# Side chains at the interface of a minibinder and a DUF2948 protein

A tryptophan stood out at this site, a bulky ring among acidic and aliphatic side chains. It belonged to our target, a DUF2948 domain-containing protein from Alphaproteobacteria. All the structures and outcomes here were computed by a prediction model rather than measured, so real binding may differ.

The target sequence: MPKGLKLYAAEVEDAEILSAALEGMITSPGEMSFHKSSRAFTIMGSRFMWEAINDDKSPTDSWYRIRSGLHFGDVMAVKANGISQNTPTEALELLSMSANVTTDSEAEIRLNFAGGGALLLKAECINLTLTDTGDAWQTERKPQHEETNSPSDQDKE

The starting minibinder, 66 residues long: FNMFEDPKTEEQTKLRIKLLIQGLQTLVYDHGFTKKEAVEEIAKYLSEEGKKTVERVGDIKILDNN

Computed backbone of the complex, before any changes:
């Protein structure tokens, strides 16, 4: 069984590393929460364990997901575009994350989801933690890198 | 893609990071390296840009879950 990650990001350059680890993480609006009194935003979901892939084994024998939490500290505001709390169980696939330090020495963190949804977090600083928890489980599905076989990724046929 | 060559695309950049995380975990958990030793071992085979990347991956504290 592969071991989970615990990663902490405090600088802009760290966000790129977490973004790579997070690619293909599945979450939903109902698994996101802004805790204004503690100034924290959290996302729970299932992370694809890119670091556990072993091409010497049968492909699907080394594909794992694990429950993961993202904790963004020092968050002042969260803005969403294309993400609706009216569909709290809708599956959302995280594609990338980026961070920027503004001229006011505050941080902006952007999360981009498949289908064009986005979150923008305004924070006093970059203070985010990725924590895997529990046991990993095997999956027969690898995020889009392996599966670009769709005749279309849409229903427009 | 060869993780010891510098990436030319965003996709290759992400893939190198994934492979570096894997390599560091393997050296630390399976071969008894300290994090510093694992970073130094992998860095031997990287460009200056790659060395900066693996050092940063090591600095974000790839840890056991307990």
């Amino acid at each position: 069984m592969p071991k989970g990650l615990k990663l902490y990001a405090a600088e802009v350059e760290d966000a790129e590393i977490l973004s790579a680890a997070l690619e293909g993480m599945i979450t939903s609006p109902g698994e996101m929460s802004f805790h204004k009194s503690s100034r924290a935003f959290t996302i729970m979901g299932s992370r694809f364990m890119w670091e556990a892939i072993n091409d010497d084994k049968s492909p699907t024998d080394s594909w794992y997901r694990i429950r993961s939490g993202l904790h963004f500290g020092d968050v002042m505001a969260v803005k969403a575009n294309g993400i609706s709390q009216n569909t709290p169980t809708e599956a959302l696939e995280l594609l990338s994350m980026s961070a920027n330090v503004t001229t006011d020495s505050e941080a902006e963190i952007r999360l981009n989801f498949a289908g064009g949804g986005a979150l923008l977090l305004k924070a006093e600083c970059i203070n985010l933690t990725l924590t895997d928890t529990g046991d990993a489980w095997q999956t027969e599905r690898k995020p889009q890198h392996e599966e670009t076989n769709s005749p279309s990724d849409q229903d427009k046929e | 893609f060869n993780m010891f060559e510098d990436p030319k695309t965003e996709e290759q950049t992400k893939l190198r990071i994934k492979l570096l995380i894997q390599g560091l975990q393997t050296l630390v958990y399976d071969h008894g390296f300290t994090k510093k030793e694992a970073v130094e071992e992998i860095a031997k085979y990287l460009s200056e840009e790659g060395k900066k990347t693996v050092e940063r991956v090591g600095d974000i504290k790839i840890l056991d879950n307990n």

At the start, the binder's helix 1 ran past target A20, E23, W50 and E51 and reached L5 and K3. Its helix 3 and the following loop lay against target E13, D14 and I17 and the strand carrying L7 and Y8. Each mutant was compared with the parent, meaning the best design up to that point.

## The face of helix 1

We begin with K14H+I21P, a variant predicted to bind far more weakly than the parent. Binder K14 had rested on target A20 and formed a salt bridge with E23, while binder I21 sat against target L5 and E51. The mutant could not be placed reliably. Proline tends to break a helix, but either substitution could have been responsible.

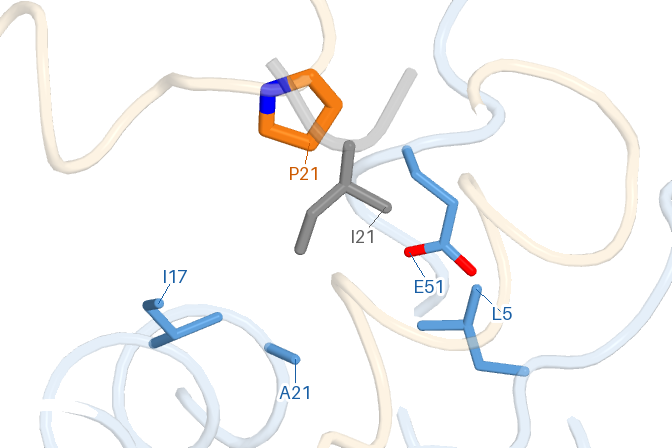
I21P laid onto the parent's pose near target L5, I17, A21 and E51, with the old side chain gray, the new one orange and target residues blue. Only one of the repeated predictions is pictured each time, with dashes for its possible hydrogen bonds; the description keeps to bonds found in a majority of the models.

For K14H+I21A, the computed call was far worse, again with no dependable complex. Alanine suits a helix, so backbone strain was an unlikely explanation here. It may have been too small to reach target L5, or the short, mostly neutral histidine may have given up the salt bridge to target E23.

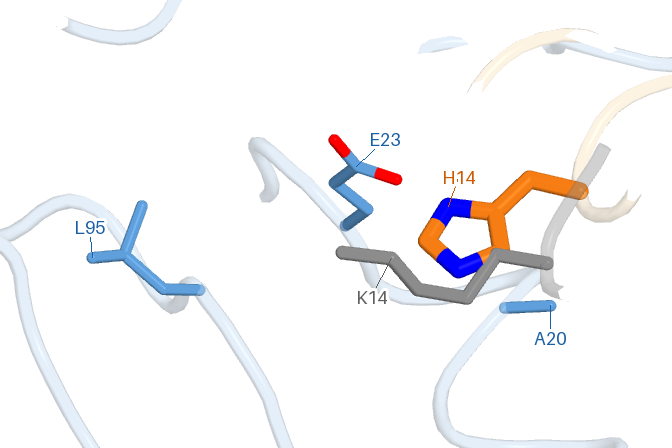
K14H beside target A20, E23 and L95.

The Q25F substitution sharply reduced predicted affinity. Binder Q25, a turn along from I21, had leaned on target L5. A greasy ring might seem a natural partner for leucine, yet no clear binding arrangement emerged, which suggested that glutamine's slim shape or polar tip mattered.

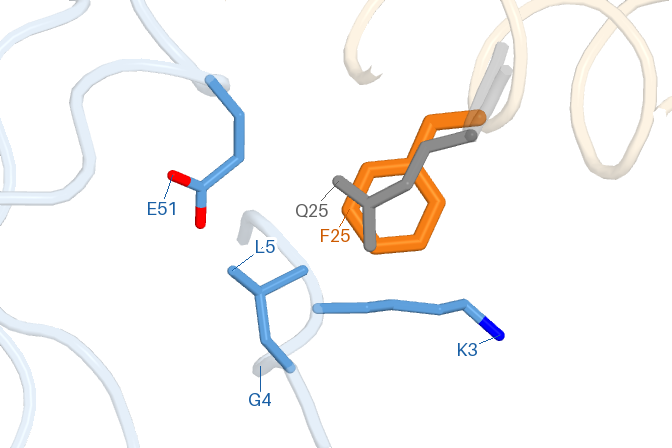
Q25F on the parent's pose, with target K3, G4, L5 and E51.

## Around the target's L5, L7 and I17

The Q25M+R56G variant was expected to bind more weakly than the parent. It replaced both the glutamine touching target L5 and the helix 3 arginine lying across target E13 and I17, and its placement was uncertain. Losing the amide, losing the arginine or loosening the helix with glycine could each have contributed.

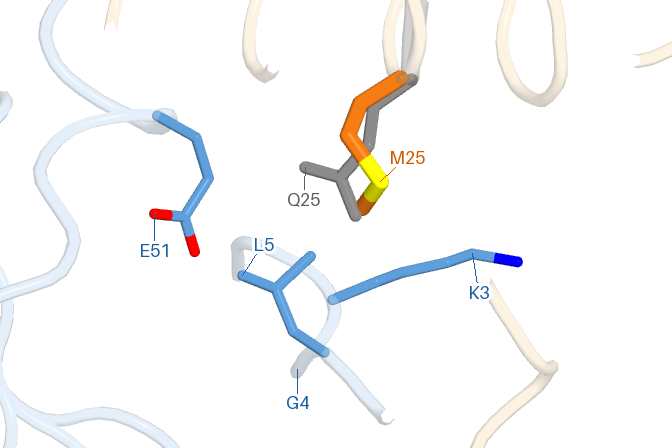
Q25M among target K3, G4, L5 and E51.

On I21Y+I62D, the model's verdict was far worse. Binder I21 had met target L5 and E51, and I62, in the loop after helix 3, had met target L7. The new contacts could not be established. A bulky phenol and a charged carboxylate were both plausibly poor replacements for isoleucine against leucine.

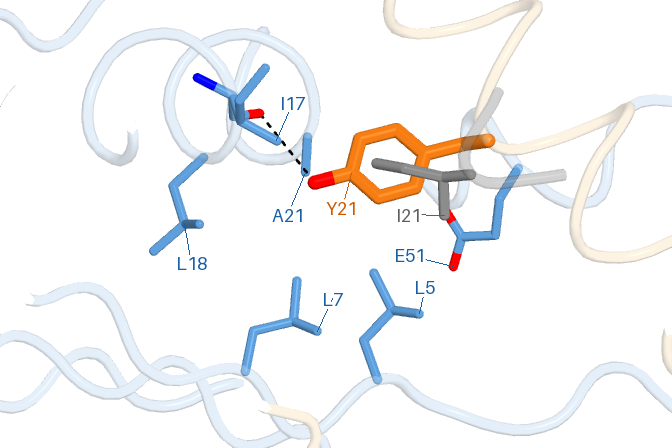
I21Y with target L5, L7, I17, L18, A21 and E51.

The I17N substitution greatly lowered modelled affinity. The binder's I17, on helix 1, had nestled against E16, I17 and A20 of the target, and the mutant found no convincing fit. Asparagine is only somewhat smaller, so the likely problem was a polar amide on a largely nonpolar patch.

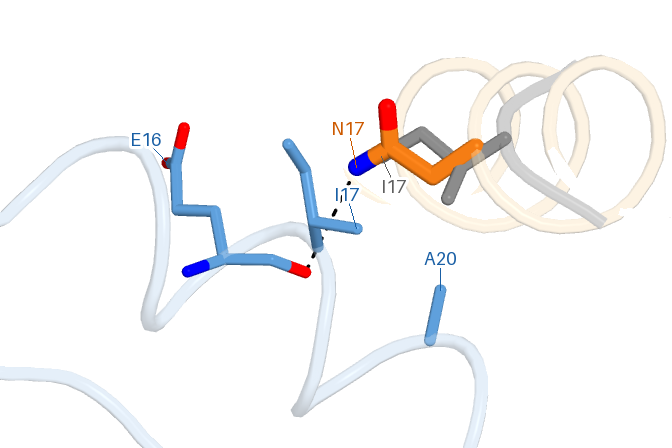
Binder I17N facing target E16, I17 and A20.

The I60Y variant was predicted to bind on par with the parent, which was kept. Binder I60, on helix 3, had covered target D14 and I17 and made a main-chain hydrogen bond with Y8. Tyrosine merely grazed Y8. Meanwhile binder K61 gained a salt bridge to target D14, and binder F1 a backbone hydrogen bond to target Q154, perhaps offsetting the loss.

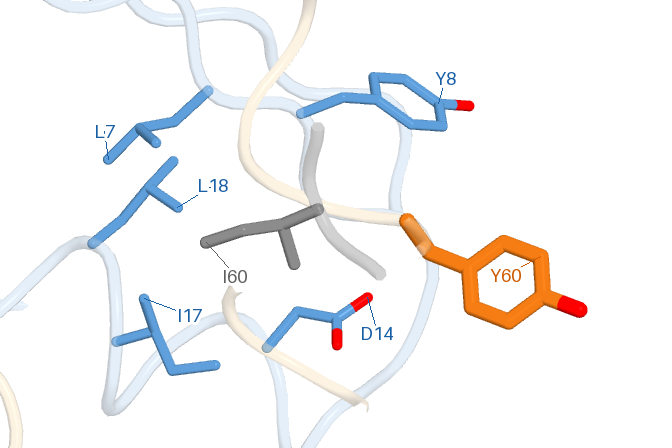
I60Y near target L7, Y8, D14, I17 and L18.

For Q22R, the predicted call was no real difference, and the parent stayed. Binder Q22, on helix 1, had lain against target E51 and hydrogen-bonded to the backbones of E51 and I53. Arginine kept the packing and the bond to I53, while binder R56 slipped off target E13. Apparently another hydrogen-bond donor could do much the same job.

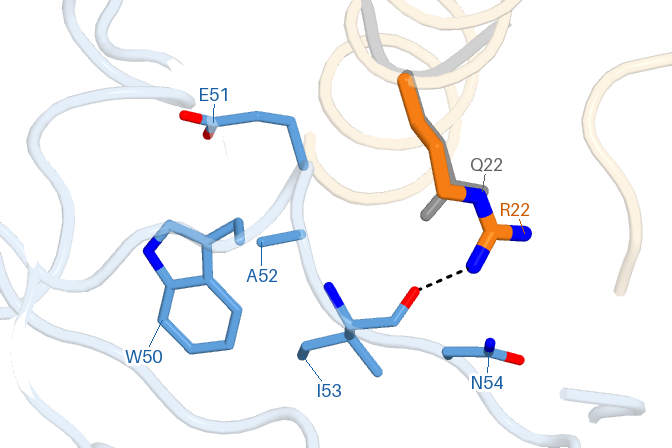
Q22R alongside target W50, E51, A52, I53 and N54.

Together, the I21Q+R56M substitutions cut computed affinity steeply and left the binder's position unresolved. The first put a polar group where isoleucine had touched target L5 and E51. The second took away a positive charge beside target E13. Either could have accounted for the drop.

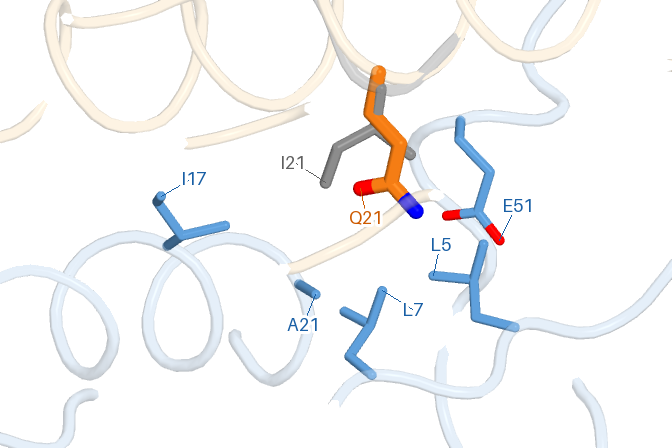
I21Q on the parent's pose, with target L5, L7, I17, A21 and E51.

The R56V variant was expected to bind far more weakly, and this time position 56 had changed alone. No trustworthy complex came out. Valine is short, uncharged and a mediocre helix former, so it probably could not replace arginine's reach over target E13 and I17.

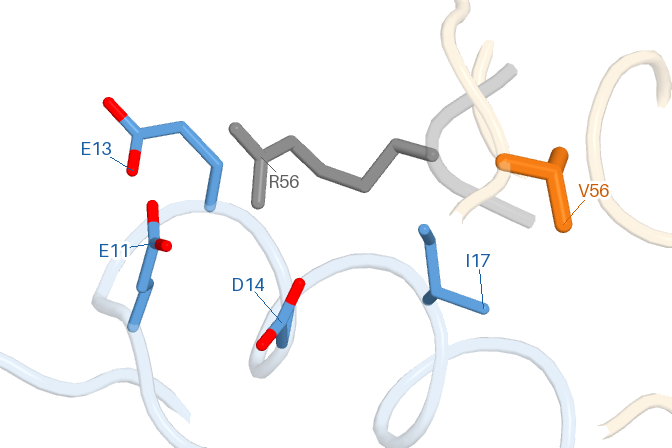
R56V on the parent's pose, near target E11, E13, D14 and I17.

For Q25L, the computed verdict was far worse. Leucine could in principle have kept glutamine's contact with target L5, but the binder had no well-defined placement. Since the two side chains are similar in size, this pointed toward the missing amide more than toward crowding.

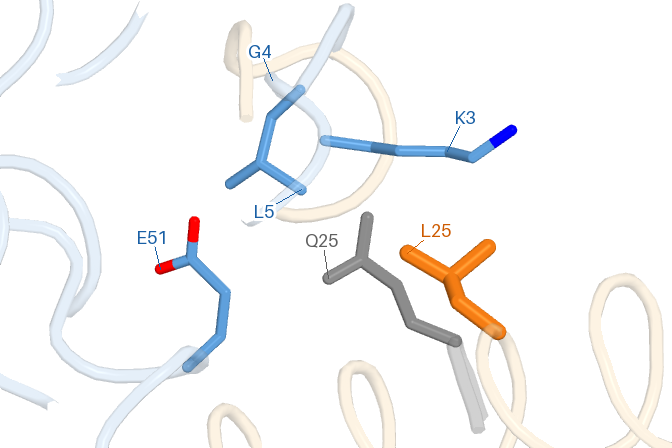
Q25L on the parent's pose, beside target K3, G4, L5 and E51.

The R56T substitution also strongly reduced predicted affinity, with no reliable contacts to replace those on target E13 and I17. A hydroxyl on a valine-like frame was evidently no remedy. This acidic stretch of the target seemed to call for length, positive charge or both.

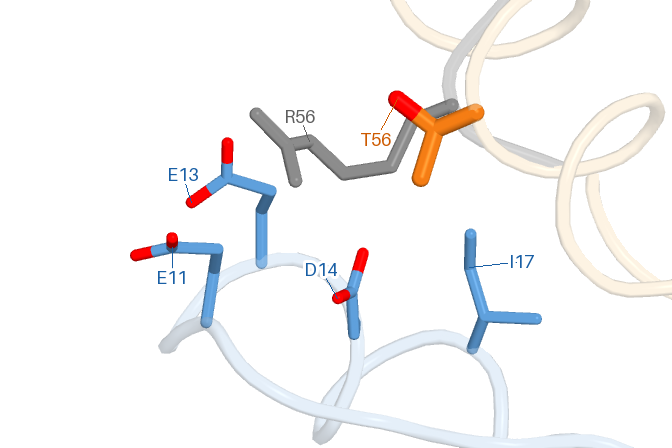
R56T with target E11, E13, D14 and I17.

## The W50 surface and the strand edge

The K18R variant was predicted to bind far more strongly, and it became the parent. Binder K18, on helix 1, had touched target A20 and W50 and paired with E23. Arginine retained the salt bridge and the tryptophan contact, and it hydrogen-bonded to the backbone of A20. Its flat guanidinium group, rich in donors, probably let it serve these neighbours all at once.

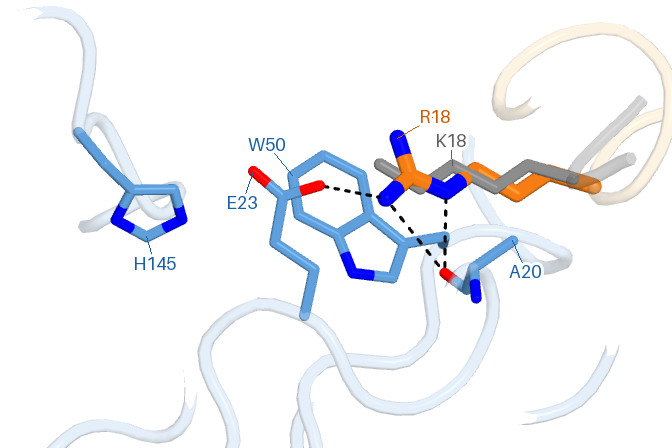
K18R among target A20, E23, W50 and H145.

For I60K+K61M, the predicted call was better, and both substitutions joined K18R in the parent. Binder I60 had contacted target L7, Y8, D14 and I17 and bonded to Y8's main chain, while binder K61 rested on target L7. Now M61 took over that bond and the packing against Y8, D14 and I17, and K60 formed a salt bridge with target E11. It looked as though the segment had slid by one residue.

Elsewhere, binder L63 paired its backbone with target K6, binder I62 settled on target L7, and binder R56 gained a salt bridge to target E13. The binder's E11 no longer sat close to the like-charged target E23, though its I17 lost touch with target E16. Neither substitution could be credited alone.

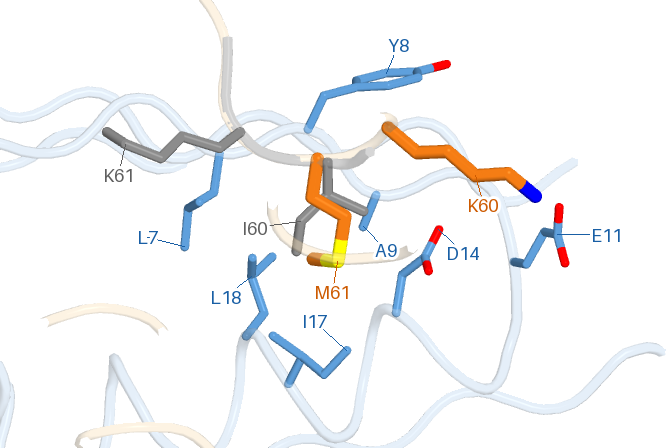
I60K+K61M with target L7, Y8, A9, E11, D14, I17 and L18.

The R18I substitution greatly reduced modelled affinity relative to this new parent. Isoleucine touched target A20, A21, W50 and E51, but could make neither the E23 salt bridge nor the bond to A20. The binder shifted: its L19, I21 and Q25 picked up target E51, L7 and the K6 backbone, respectively, while its I17 left target A20, I21 left E51, and Q22 lost its bond to E51. Nonpolar contact seemed a poor exchange for arginine's polar anchoring.

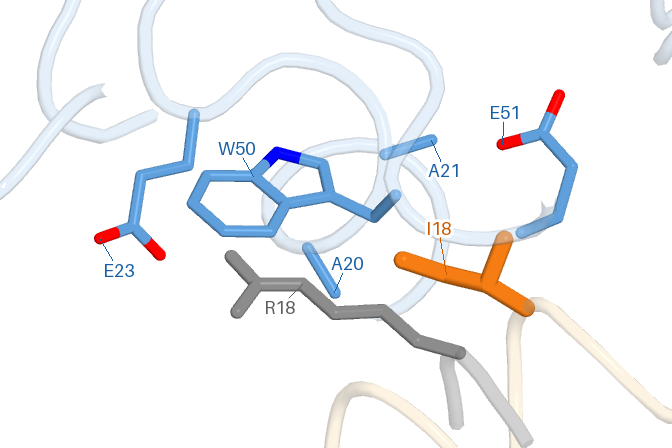
R18I against target A20, A21, E23, W50 and E51.

## Beside the target's E146, E51 and Y8

The E11M+I21G variant was expected to bind far more weakly than the parent. On helix 1, binder E11 had sat near target E146, so removing its charge might have eased a repulsion. But glycine stripped away the side chain that met target L5 and E51, and may have loosened the helix. The complex was too uncertain to read, leaving I21G the likelier but unproven cause.

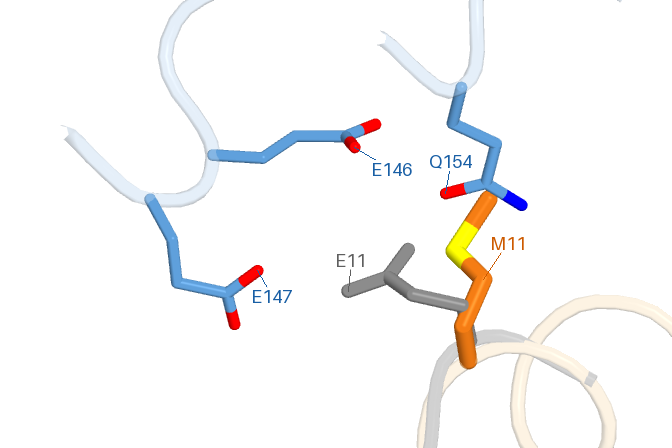
Binder E11M on the parent's pose, near target E146, E147 and Q154.

On Q22M, the model's call was far worse. Methionine still lay against target E51, but the hydrogen bonds to the backbones of E51 and I53 were gone. Recall that arginine had kept the I53 bond and had been tolerated. Taken together, these mutants suggested that position 22 needed a donor.

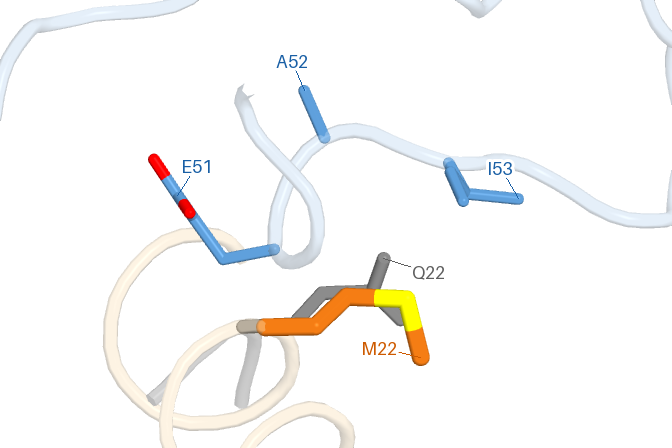
Q22M next to target E51, A52 and I53.

The M61W substitution sharply lowered computed affinity. Binder M61 had fitted among target Y8, D14 and I17 while its backbone paired with Y8, and with tryptophan there was no credible docking. The rigid double ring was perhaps too large for a space that flexible methionine could follow.

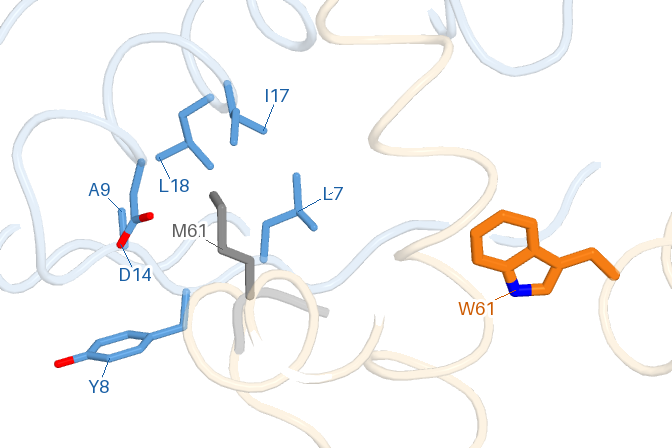
M61W on the parent's pose, with target L7, Y8, A9, D14, I17 and L18.

The E10D+E11D variant was predicted to bind more weakly, and it was not kept. Binder position 10, on helix 1, had no lasting target contact before or after, and D11 lacked E11's close approach to target E146. Binder F1 gained contacts with target N81 and A118, and binder F4 with target N100. These changes did not explain the decline, although aspartate's lower helix propensity might have played a part.

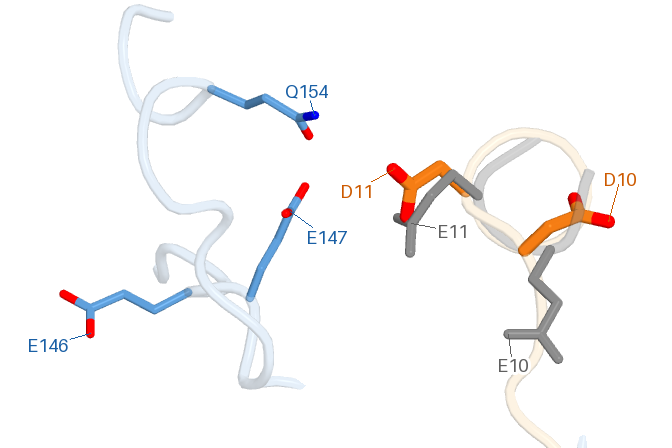
Binder E10D+E11D with target E146, E147 and Q154.

## The interface as a whole

The best design of the series carried K18R+I60K+K61M. It was predicted to bind far better than the start, and its interface was modelled with confidence.

Its sequence: FNMFEDPKTEEQTKLRIRLLIQGLQTLVYDHGFTKKEAVEEIAKYLSEEGKKTVERVGDKMILDNN

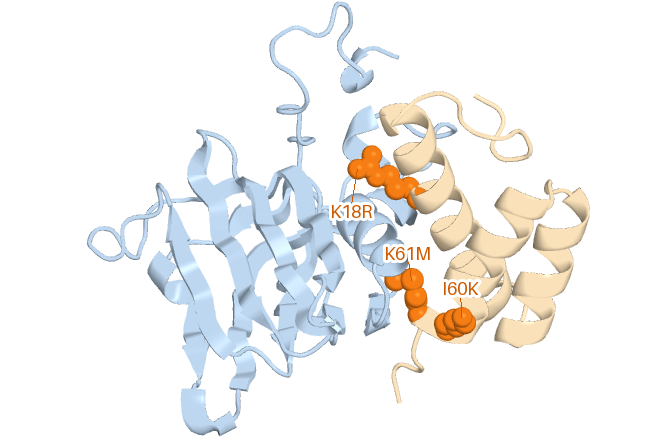
The whole final complex, with the target pale blue, the binder pale orange and the side chains changed by K18R+I60K+K61M as orange spheres.

So what did this target want from a binder? On helix 1, the predictions favored arginine at 18, joining target E23, W50 and the A20 backbone, and a hydrogen-bond donor at 22, glutamine or arginine, for the backbone of target I53. They preferred glutamine at 25 to every nonpolar replacement tried, perhaps because its amide could reach the backbones of target K3 and G4, as it did in the final complex. Isoleucine was favored over asparagine at binder position 17. Binder K14 and I21 also looked worth keeping, though they were only ever changed alongside another residue.

On helix 3 and the loop beyond it, the predictions favored a long, positive R56 facing target E11, E13 and D14. They also favored the pair of lysine at 60, reaching target E11, and methionine at 61, lying against target Y8, D14 and I17. Binder I62 covered target L7, and the backbones of binder M61 and L63 paired with the target's strand.

The changes to avoid, by these predictions, were nonpolar replacements at binder positions 18, 22 and 25, a polar one at 17, short side chains at 56 and a bulky ring at 61. The favored binder kept its aliphatic side chains on the target's nonpolar patch and surrounded them with positive charges and hydrogen bonds to the target's backbone.